Client: One glutamine on my target, a DUF1318 domain-containing protein from Rhodospirillales, meets all three CDR loops of my nanobody.

The target is: MTRFRISFFAALTAAALLLAAPGGPAAAQSLDDLRASGKVGESYTGLAVARDPSVSDFVEEVNAKRRAIYAEQAQKTGASVADVGAVYAREIVEQLPAGTWVLTDQGEWVQQ

The starting binder is: QVQLVESGGGMVQPGGSLRLSCAASGFTFSKRPVSWVRRAPGKGPEWVSTISGSGGRTSYADSVKGRFTISRDNAKNTLYLQMNSLKPEDTALYYCAINLLRDWDFTNHWGQGTQVTVSS

A model of the two together, with the target as the first chain:
């Protein structure tokens, strides 16, 4: 974990040099892109998990919104928040692209 | 404003069939996976089935495979669940829900649901 922090950022900035400036940063660091790169995984709880420290803030924002959704549905239906999250986890996992990382309820990371 | 409205529930005898509908509005329906979730009396919610935005990828809970078929009509912004060979254990309030695969961008709510009752 610690070993990649510095070189990862350096590589990112160096790439800009090129280099002649194509017109397209990943201006929208999307959840799709971050899952495809392996930096974000999905968990059995219905919450996203940062697999790289560089995306921790992004994941926290995603999860704040997910928790609000889970809490609202739990309140409306009388279900527990954890049970609502588990239903959404199953729904998300069933639609994930191949290669996406999933954290199981046994604490193991597996790829779809 | 995102809205999902379920309909088509009712009472049927064991072995019977029902077709549920879910009318969607307030978002680009064809770009979102959508699901059916059910809740039997006194139990927690149970995932039933999910369909991709295009309709090309479907999945089902083991308890309904071979009996239920999920489908969608993107021109009508409508999700369906064809339920065949119904059993008393399928008795539940059925909700449709938007999958959270992409982003959060609005509340995903399960509407009020549509009641399915299977009894002799």
């Amino acid at each position: 974990m610690t070993r990649f922090r510095i070189s990862f950022f350096a590589a990112l900035t160096a790439a800009a040099l090129l280099l002649a400036a194509p017109g397209g940063p990943a201006a929208a660091q999307s959840l799709d892109d971050l899952r495809a790169s392996g930096k974000v995984g999905e968990s059995y709880t219905g919450l996203a998990v940062a697999r790289d420290p560089s995306v921790s803030d992004f994941v926290e924002e995603v999860n704040a919104k997910r928790r609000a959704i889970y809490a609202e549905q739990a309140q409306k239906t009388g279900a527990s928040v954890a049970d609502v999250g588990a239903v959404y986890a199953r729904e998300i996992v069933e639609q994930l692209p191949a290669g996406t990382w999933v954290l199981t309820d046994q604490g193991e990371w597996v790829q779809q | 404003q995102v809205q999902l409205v379920e309909s088509g529930g009712g009472m049927v005898q064991p072995g019977g069939s029902l077709r549920l509908s879910c009318a969607a509005s307030g978002f680009t329906f064809s770009k979102r996976p959508v699901s059916w979730v059910r809740r039997a009396p006194g139990k927690g919610p149970e995932w039933v089935s999910t369909i991709s935005g295009s309709g090309g990828r479907t999945s089902y809970a083991d308890s309904v495979k071979g009996r239920f078929t999920i489908s969608r009509d993107n021109a009508k912004n409508t999700l369906y669940l064809q339920m065949n060979s119904l059993k008393p254990e399928d008795t539940a309030l059925y909700y449709c829900a938007i999958n959270l695969l992409r982003d959060w961008d609005f509340t995903n709510h399960w509407g009020q649901g549509t009641q399915v009752t299977v009894s002799s």

Consultant: That is target Gln95, numbering sequentially along each chain rather than by an antibody scheme. The site around it is mostly helical. The structures here are computed, not measured, so read every effect on binding as a prediction.

Client: Imagine a binder that differs only by Pro33Ala and Trp104Asp. How does its affinity compare?

Consultant: It is predicted to be higher. In CDR1, Ala33 rests against target Gln95 as proline does. In CDR3, Trp104 touches target Lys65, whereas Asp104 has no steady partner, and binder Arg102 loses its salt bridge to target Asp32. An acid may suit the lysine's neighborhood, but neither substitution can be credited alone. Both enter the parent sequence, the best design so far.

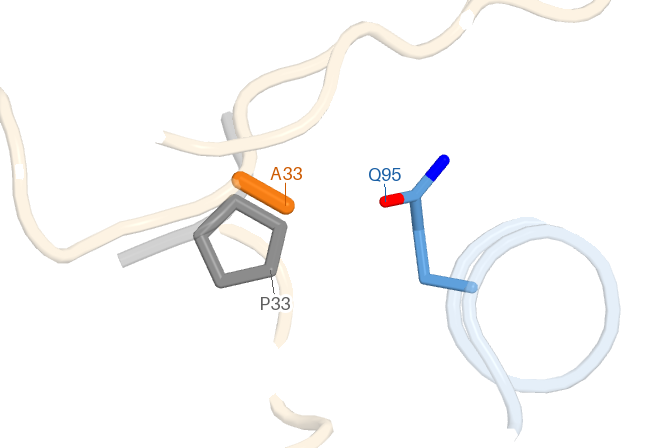
Pro33Ala beside target Gln95, with the old side chain gray, the new one orange and the target blue. Here and below, any dashes link polar atoms that lie close in one sampled model; the discussion ignores those that don't recur across predictions.

Client: Can you tell me whether Leu101Met damages the interface?

Consultant: Yes, predicted binding suffers badly. In CDR3, Leu101 nestles against target Arg35, Gln95 and Leu96, and its backbone hydrogen-bonds to Arg35. The mutant cannot be placed reliably. Methionine is also hydrophobic, so leucine's branched shape may matter.

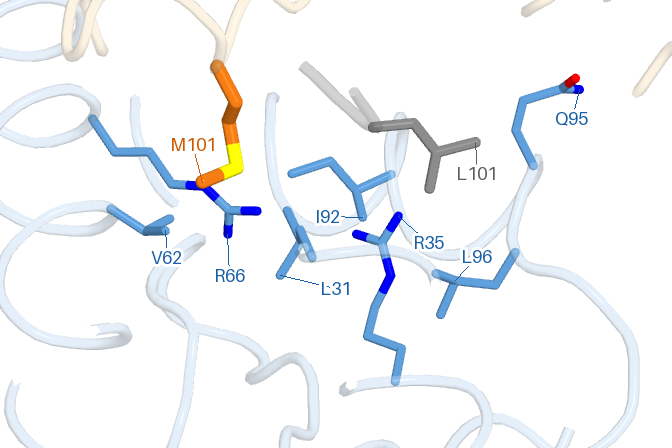
Leu101Met overlaid on the parent's pose, near target Arg35, Ile92, Gln95 and Leu96.

Client: Quick check on Ala97Tyr: gain, loss, or wash?

Consultant: A large predicted loss. Ala97, at the base of CDR3, only grazes target Glu91, and the mutant has no convincing bound arrangement. There may be too little room for a ring.

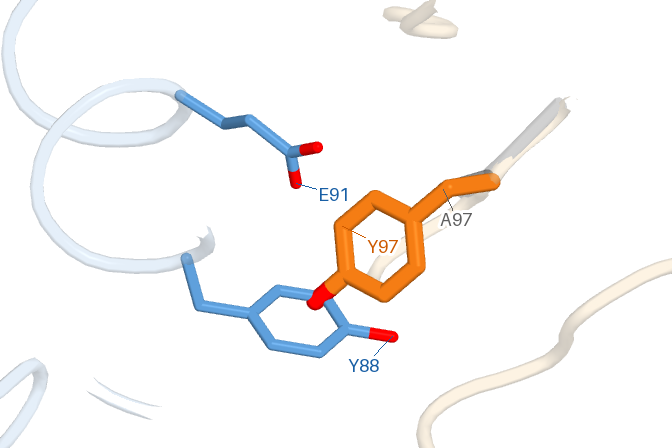
Ala97Tyr overlaid on the parent's pose, near target Tyr88 and Glu91.

Client: Is the mutant with Ser59Lys and Leu101Tyr predicted to be the better binder?

Consultant: No, predicted far worse. In the parent sequence, CDR2's Ser59 touches target Glu94 and binder Leu101 sits against target Arg35, Gln95 and Leu96. With both side chains enlarged, the binding geometry is uncertain, and either substitution could be responsible.

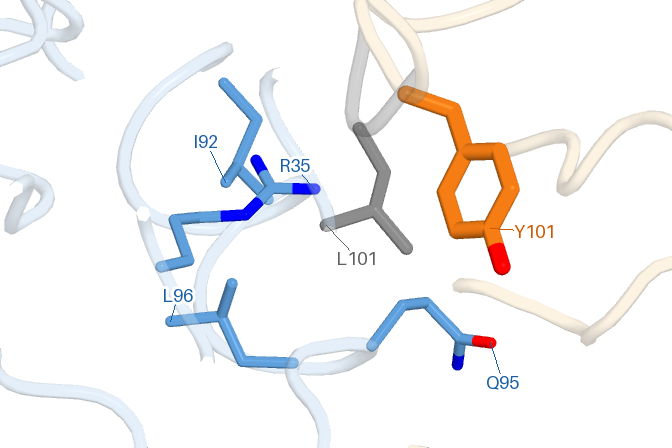
Leu101Tyr overlaid on the parent's pose, near target Arg35, Ile92, Gln95 and Leu96.

Client: Suppose only Arg57Leu changes. How does affinity compare?

Consultant: It is expected to be much lower. Arg57 in CDR2 hydrogen-bonds to the backbone of target Glu94 and Leu96 and lies against Gln95. Leucine's side chain cannot donate such bonds, which may explain why no dependable complex emerges.

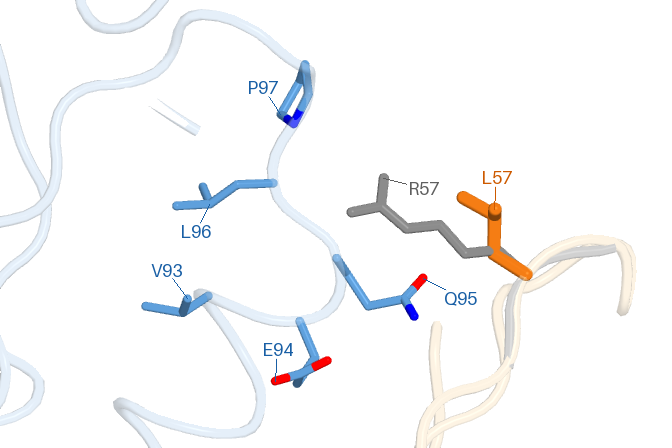
Arg57Leu overlaid on the parent's pose, near target Glu94, Gln95 and Leu96.

Client: Does Ser52Gly damage the interface?

Consultant: No, it is predicted to benefit binding. Either residue at this CDR2 position just brushes target Gln95, but binder Arg57 gains a hydrogen bond to that glutamine's backbone. Glycine's flexibility may let the loop settle more favorably. The substitution joins the parent sequence.

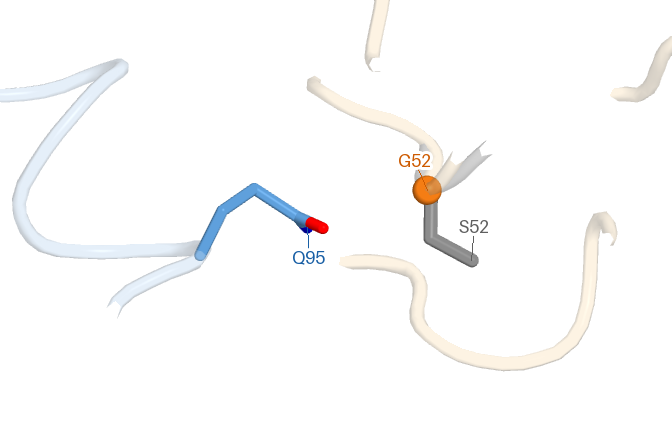
Ser52Gly beside target Gln95.

Client: Ser59Ala: gain, loss, or wash?

Consultant: A heavy loss in modeled binding. Binder Ser59 lies against target Glu94, while the mutant's placement is unreliable. Alanine lacks only the hydroxyl, suggesting that this polar group matters beside the acid.

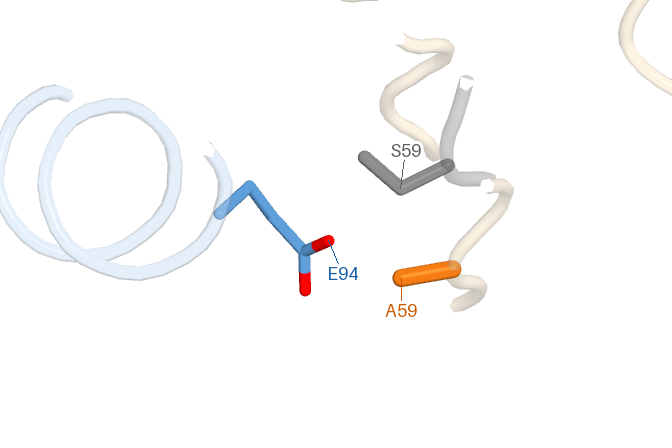
Ser59Ala beside target Glu94.

Client: Is Ile98Thr predicted to bind better?

Consultant: No, predicted much worse. Ile98 in CDR3 only skims target Tyr88 and Glu91, and the mutant yields no trustworthy complex. Such light contacts don't explain the drop, though isoleucine may support the loop's shape.

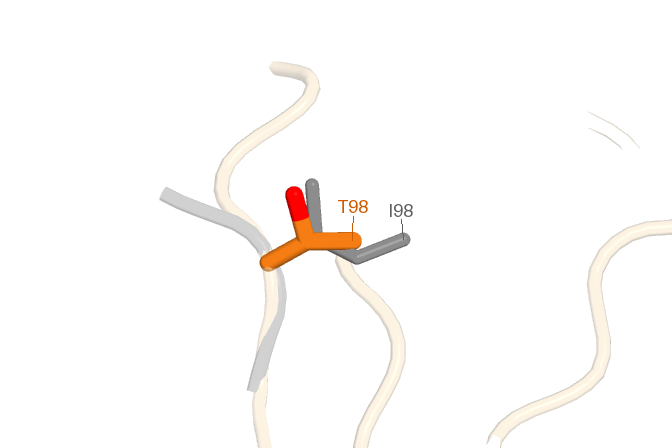
Ile98Thr overlaid on the parent's pose, with no target residue close enough to draw.

Client: Picture the parent sequence with just Leu101Asn. Where does its affinity stand?

Consultant: Far lower, by prediction. Leucine's contacts with target Arg35, Gln95 and Leu96 go, with no steady replacement. Binder Asp103 also loses a salt bridge to target Lys65, and binder His109 leaves target Ile69. Asparagine is similar in size but probably too polar.

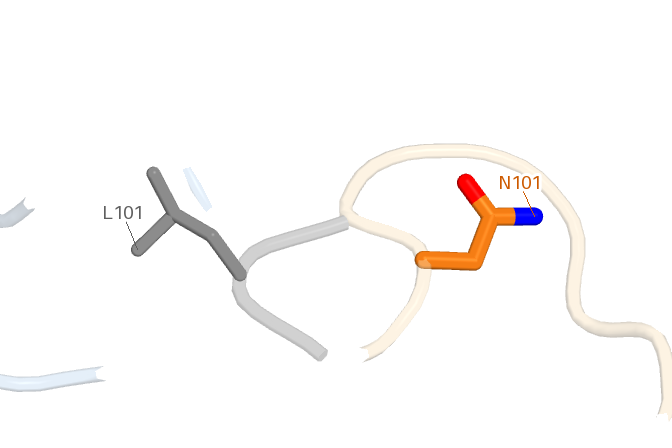
Leu101Asn with the parent overlaid on the mutant's pose and no target residue close enough to draw.

Client: Would Val34Met harm the interface?

Consultant: No, binding is expected to improve. Neither residue at this CDR1 position has a lasting target contact, so the effect is presumably indirect. Binder Ile98 and Asn108 gain hydrogen bonds from their backbones to target Tyr88 and Glu72, respectively, while binder Asn99 stops packing against target Glu91. Methionine may adjust how CDR3 sits. It stays in the parent sequence.

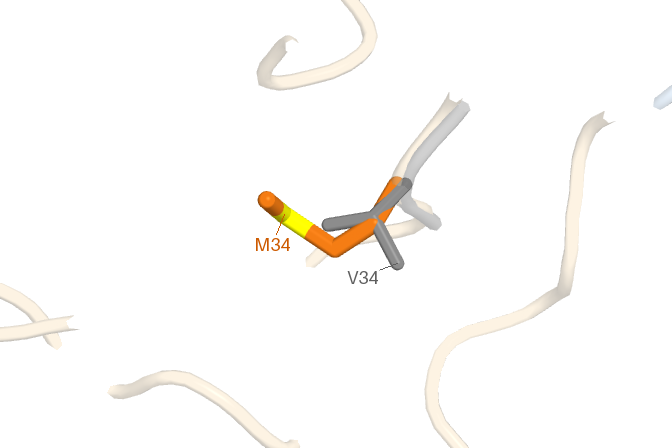
Val34Met, with no target residue close enough to draw.

Client: Thr50Ile together with Arg57Tyr: gain, loss, or wash?

Consultant: A large computed loss. In CDR2, Ile50 keeps threonine's contact with target Gln95. Binder Tyr57 bonds and packs only with target Glu94, whereas arginine reaches the backbone of Glu94, Gln95 and Leu96. Binder Ser59, Ile98 and Leu101 also lose contacts with target Glu94, Tyr88 and Leu96, respectively. Losing arginine's network is a plausible cause, but Thr50Ile may contribute.

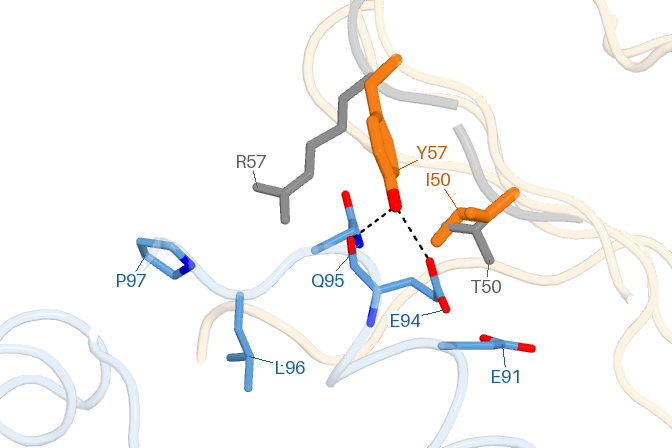
Thr50Ile and Arg57Tyr near target Glu91, Glu94, Gln95 and Leu96.

Client: Is Leu101Tyr on its own predicted to make a better binder?

Consultant: No, predicted far worse. Tyrosine keeps the backbone hydrogen bond to target Arg35 but loses leucine's packing against Arg35, Gln95 and Leu96. Binder Arg57's backbone also lets go of target Gln95, although binder Asn99 regains packing on target Glu91. The ring seems a poor fit.

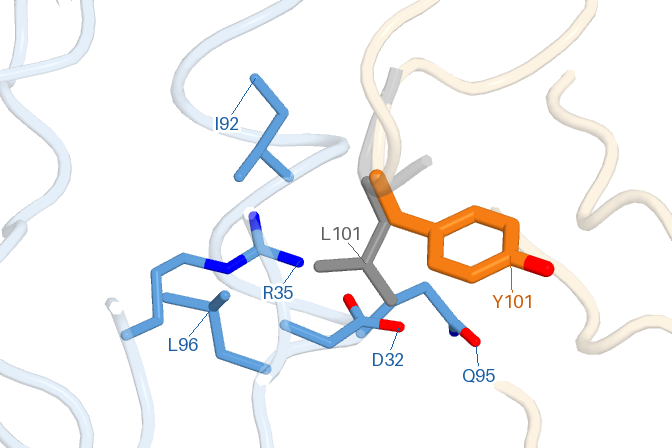
Leu101Tyr near target Asp32, Arg35, Ile92, Gln95 and Leu96.

Client: If Asp105Arg is the only difference, how does affinity compare?

Consultant: Modeled affinity is much lower. Asp105 in CDR3 forms a salt bridge with target Lys65, and the mutant has no well-defined docking. Reversing the charge probably turns attraction into repulsion.

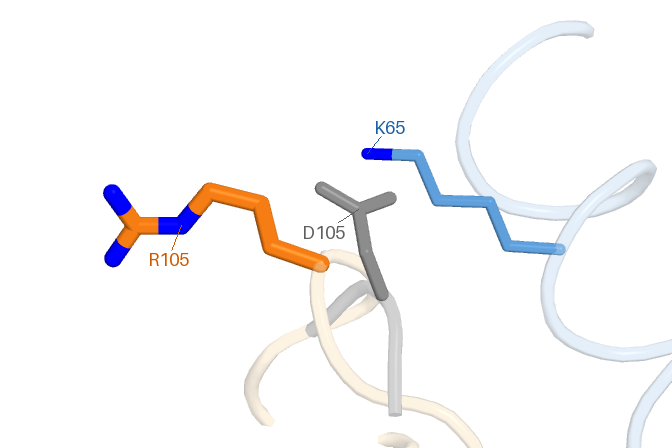
Asp105Arg overlaid on the parent's pose, beside target Lys65.

Client: Can you say whether Leu101Thr hurts the interface?

Consultant: Yes, binding is predicted to suffer greatly. Threonine holds none of leucine's contacts with target Arg35, Gln95 and Leu96. Nearby CDR3 residues pick up packing against target Glu91, Arg66 and Leu31, but binder Arg57 and Asn99 each lose a hydrogen bond. Threonine is probably too short and polar.

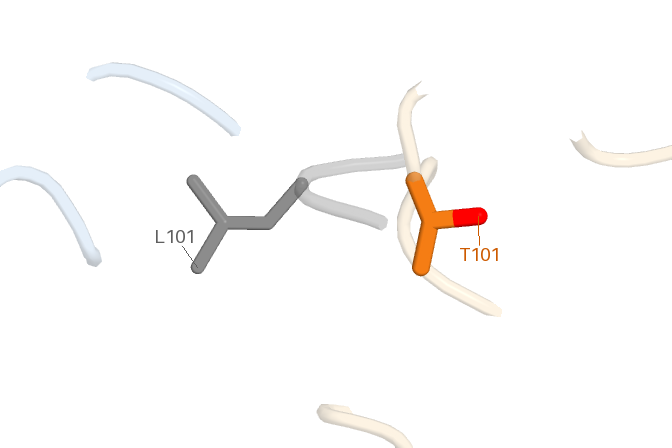
Leu101Thr with the parent overlaid on the mutant's pose and no target residue close enough to draw.

Client: And Leu100Tyr: gain, loss, or wash?

Consultant: A steep predicted loss. Leu100 in CDR3 sits in a hydrophobic cluster of target Ile69, Tyr70, Tyr88 and Ile92, where tyrosine finds no stable hold. Its neighbors gain some packing, but binder Trp47, Arg57 and Ile98 each lose a contact. The larger ring probably doesn't fit.

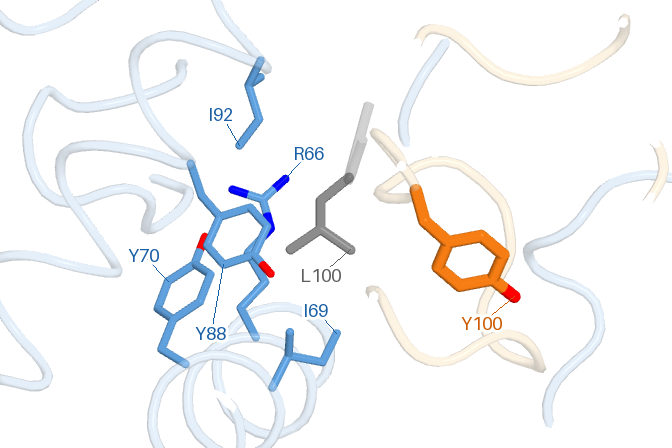
Leu100Tyr near target Arg66, Ile69, Tyr70, Tyr88 and Ile92.

Client: Is the Leu100Glu mutant predicted to be the better binder?

Consultant: No, predicted far worse. Leucine's fit against target Ile69, Tyr70, Tyr88 and Ile92 gives way to an uncertain complex. Burying a charge among those side chains is likely costly.

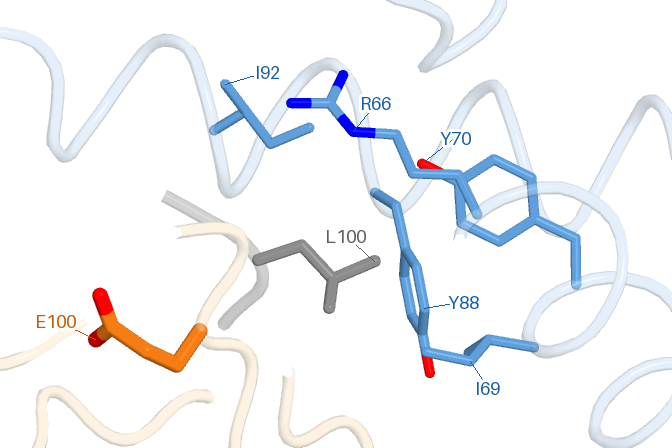
Leu100Glu near target Arg66, Ile69, Tyr70, Tyr88 and Ile92.

Client: Imagine Arg57Gln alone. How does its affinity compare?

Consultant: It is computed to be much lower. Binder Gln57 still lies against target Gln95 and bonds to it through its own backbone, but the bonds to the backbone of target Glu94, Gln95 and Leu96 vanish. Glutamine apparently lacks the reach and the array of donors that arginine offers.

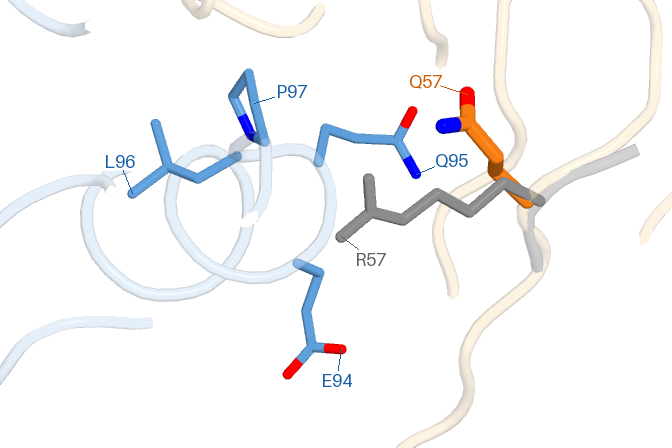
Arg57Gln near target Glu94, Gln95, Leu96 and Pro97.

Client: Which design comes out best overall?

Consultant: The one carrying Pro33Ala, Val34Met, Ser52Gly and Trp104Asp. It is predicted to bind far better than the start, with a confidently modeled interface.

Its sequence is: QVQLVESGGGMVQPGGSLRLSCAASGFTFSKRAMSWVRRAPGKGPEWVSTIGGSGGRTSYADSVKGRFTISRDNAKNTLYLQMNSLKPEDTALYYCAINLLRDDDFTNHWGQGTQVTVSS

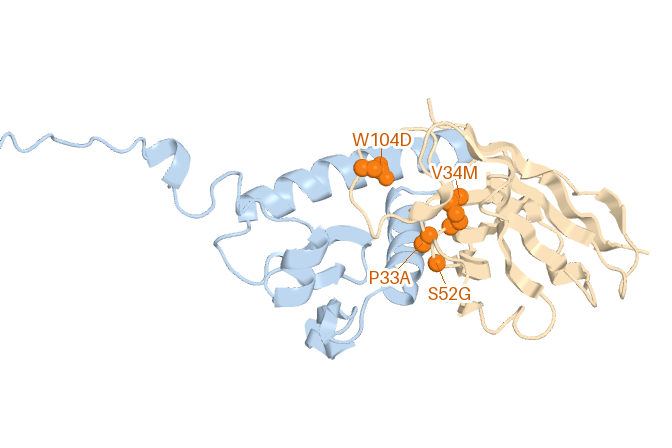
The final complex, with the target pale blue, the binder pale orange and side chains that differ from the start as orange spheres.

Client: So what does this target want from a binder?

Consultant: The predictions favor two leucines in CDR3: Leu100 against target Ile69, Tyr70, Tyr88 and Ile92, and Leu101 against target Arg35, Gln95 and Leu96. Around them, they favor binder Arg57 bonding to the target backbone from Glu94 to Leu96, the small hydroxyl of binder Ser59 beside target Glu94, and acidic CDR3 residues, notably Asp105, facing target Lys65. Binder Gly52 and Met34 appear to help indirectly. Framework residues such as Arg39, Pro45, Trp47 and Trp110 also cover the target, though no mutant tests them.

The predictions disfavor changing either leucine's shape or polarity, replacing Arg57, removing Ser59's hydroxyl or putting a positive charge at binder position 105. They also favor keeping the binder's Ala97 small and Ile98 hydrophobic, however lightly those side chains meet the target.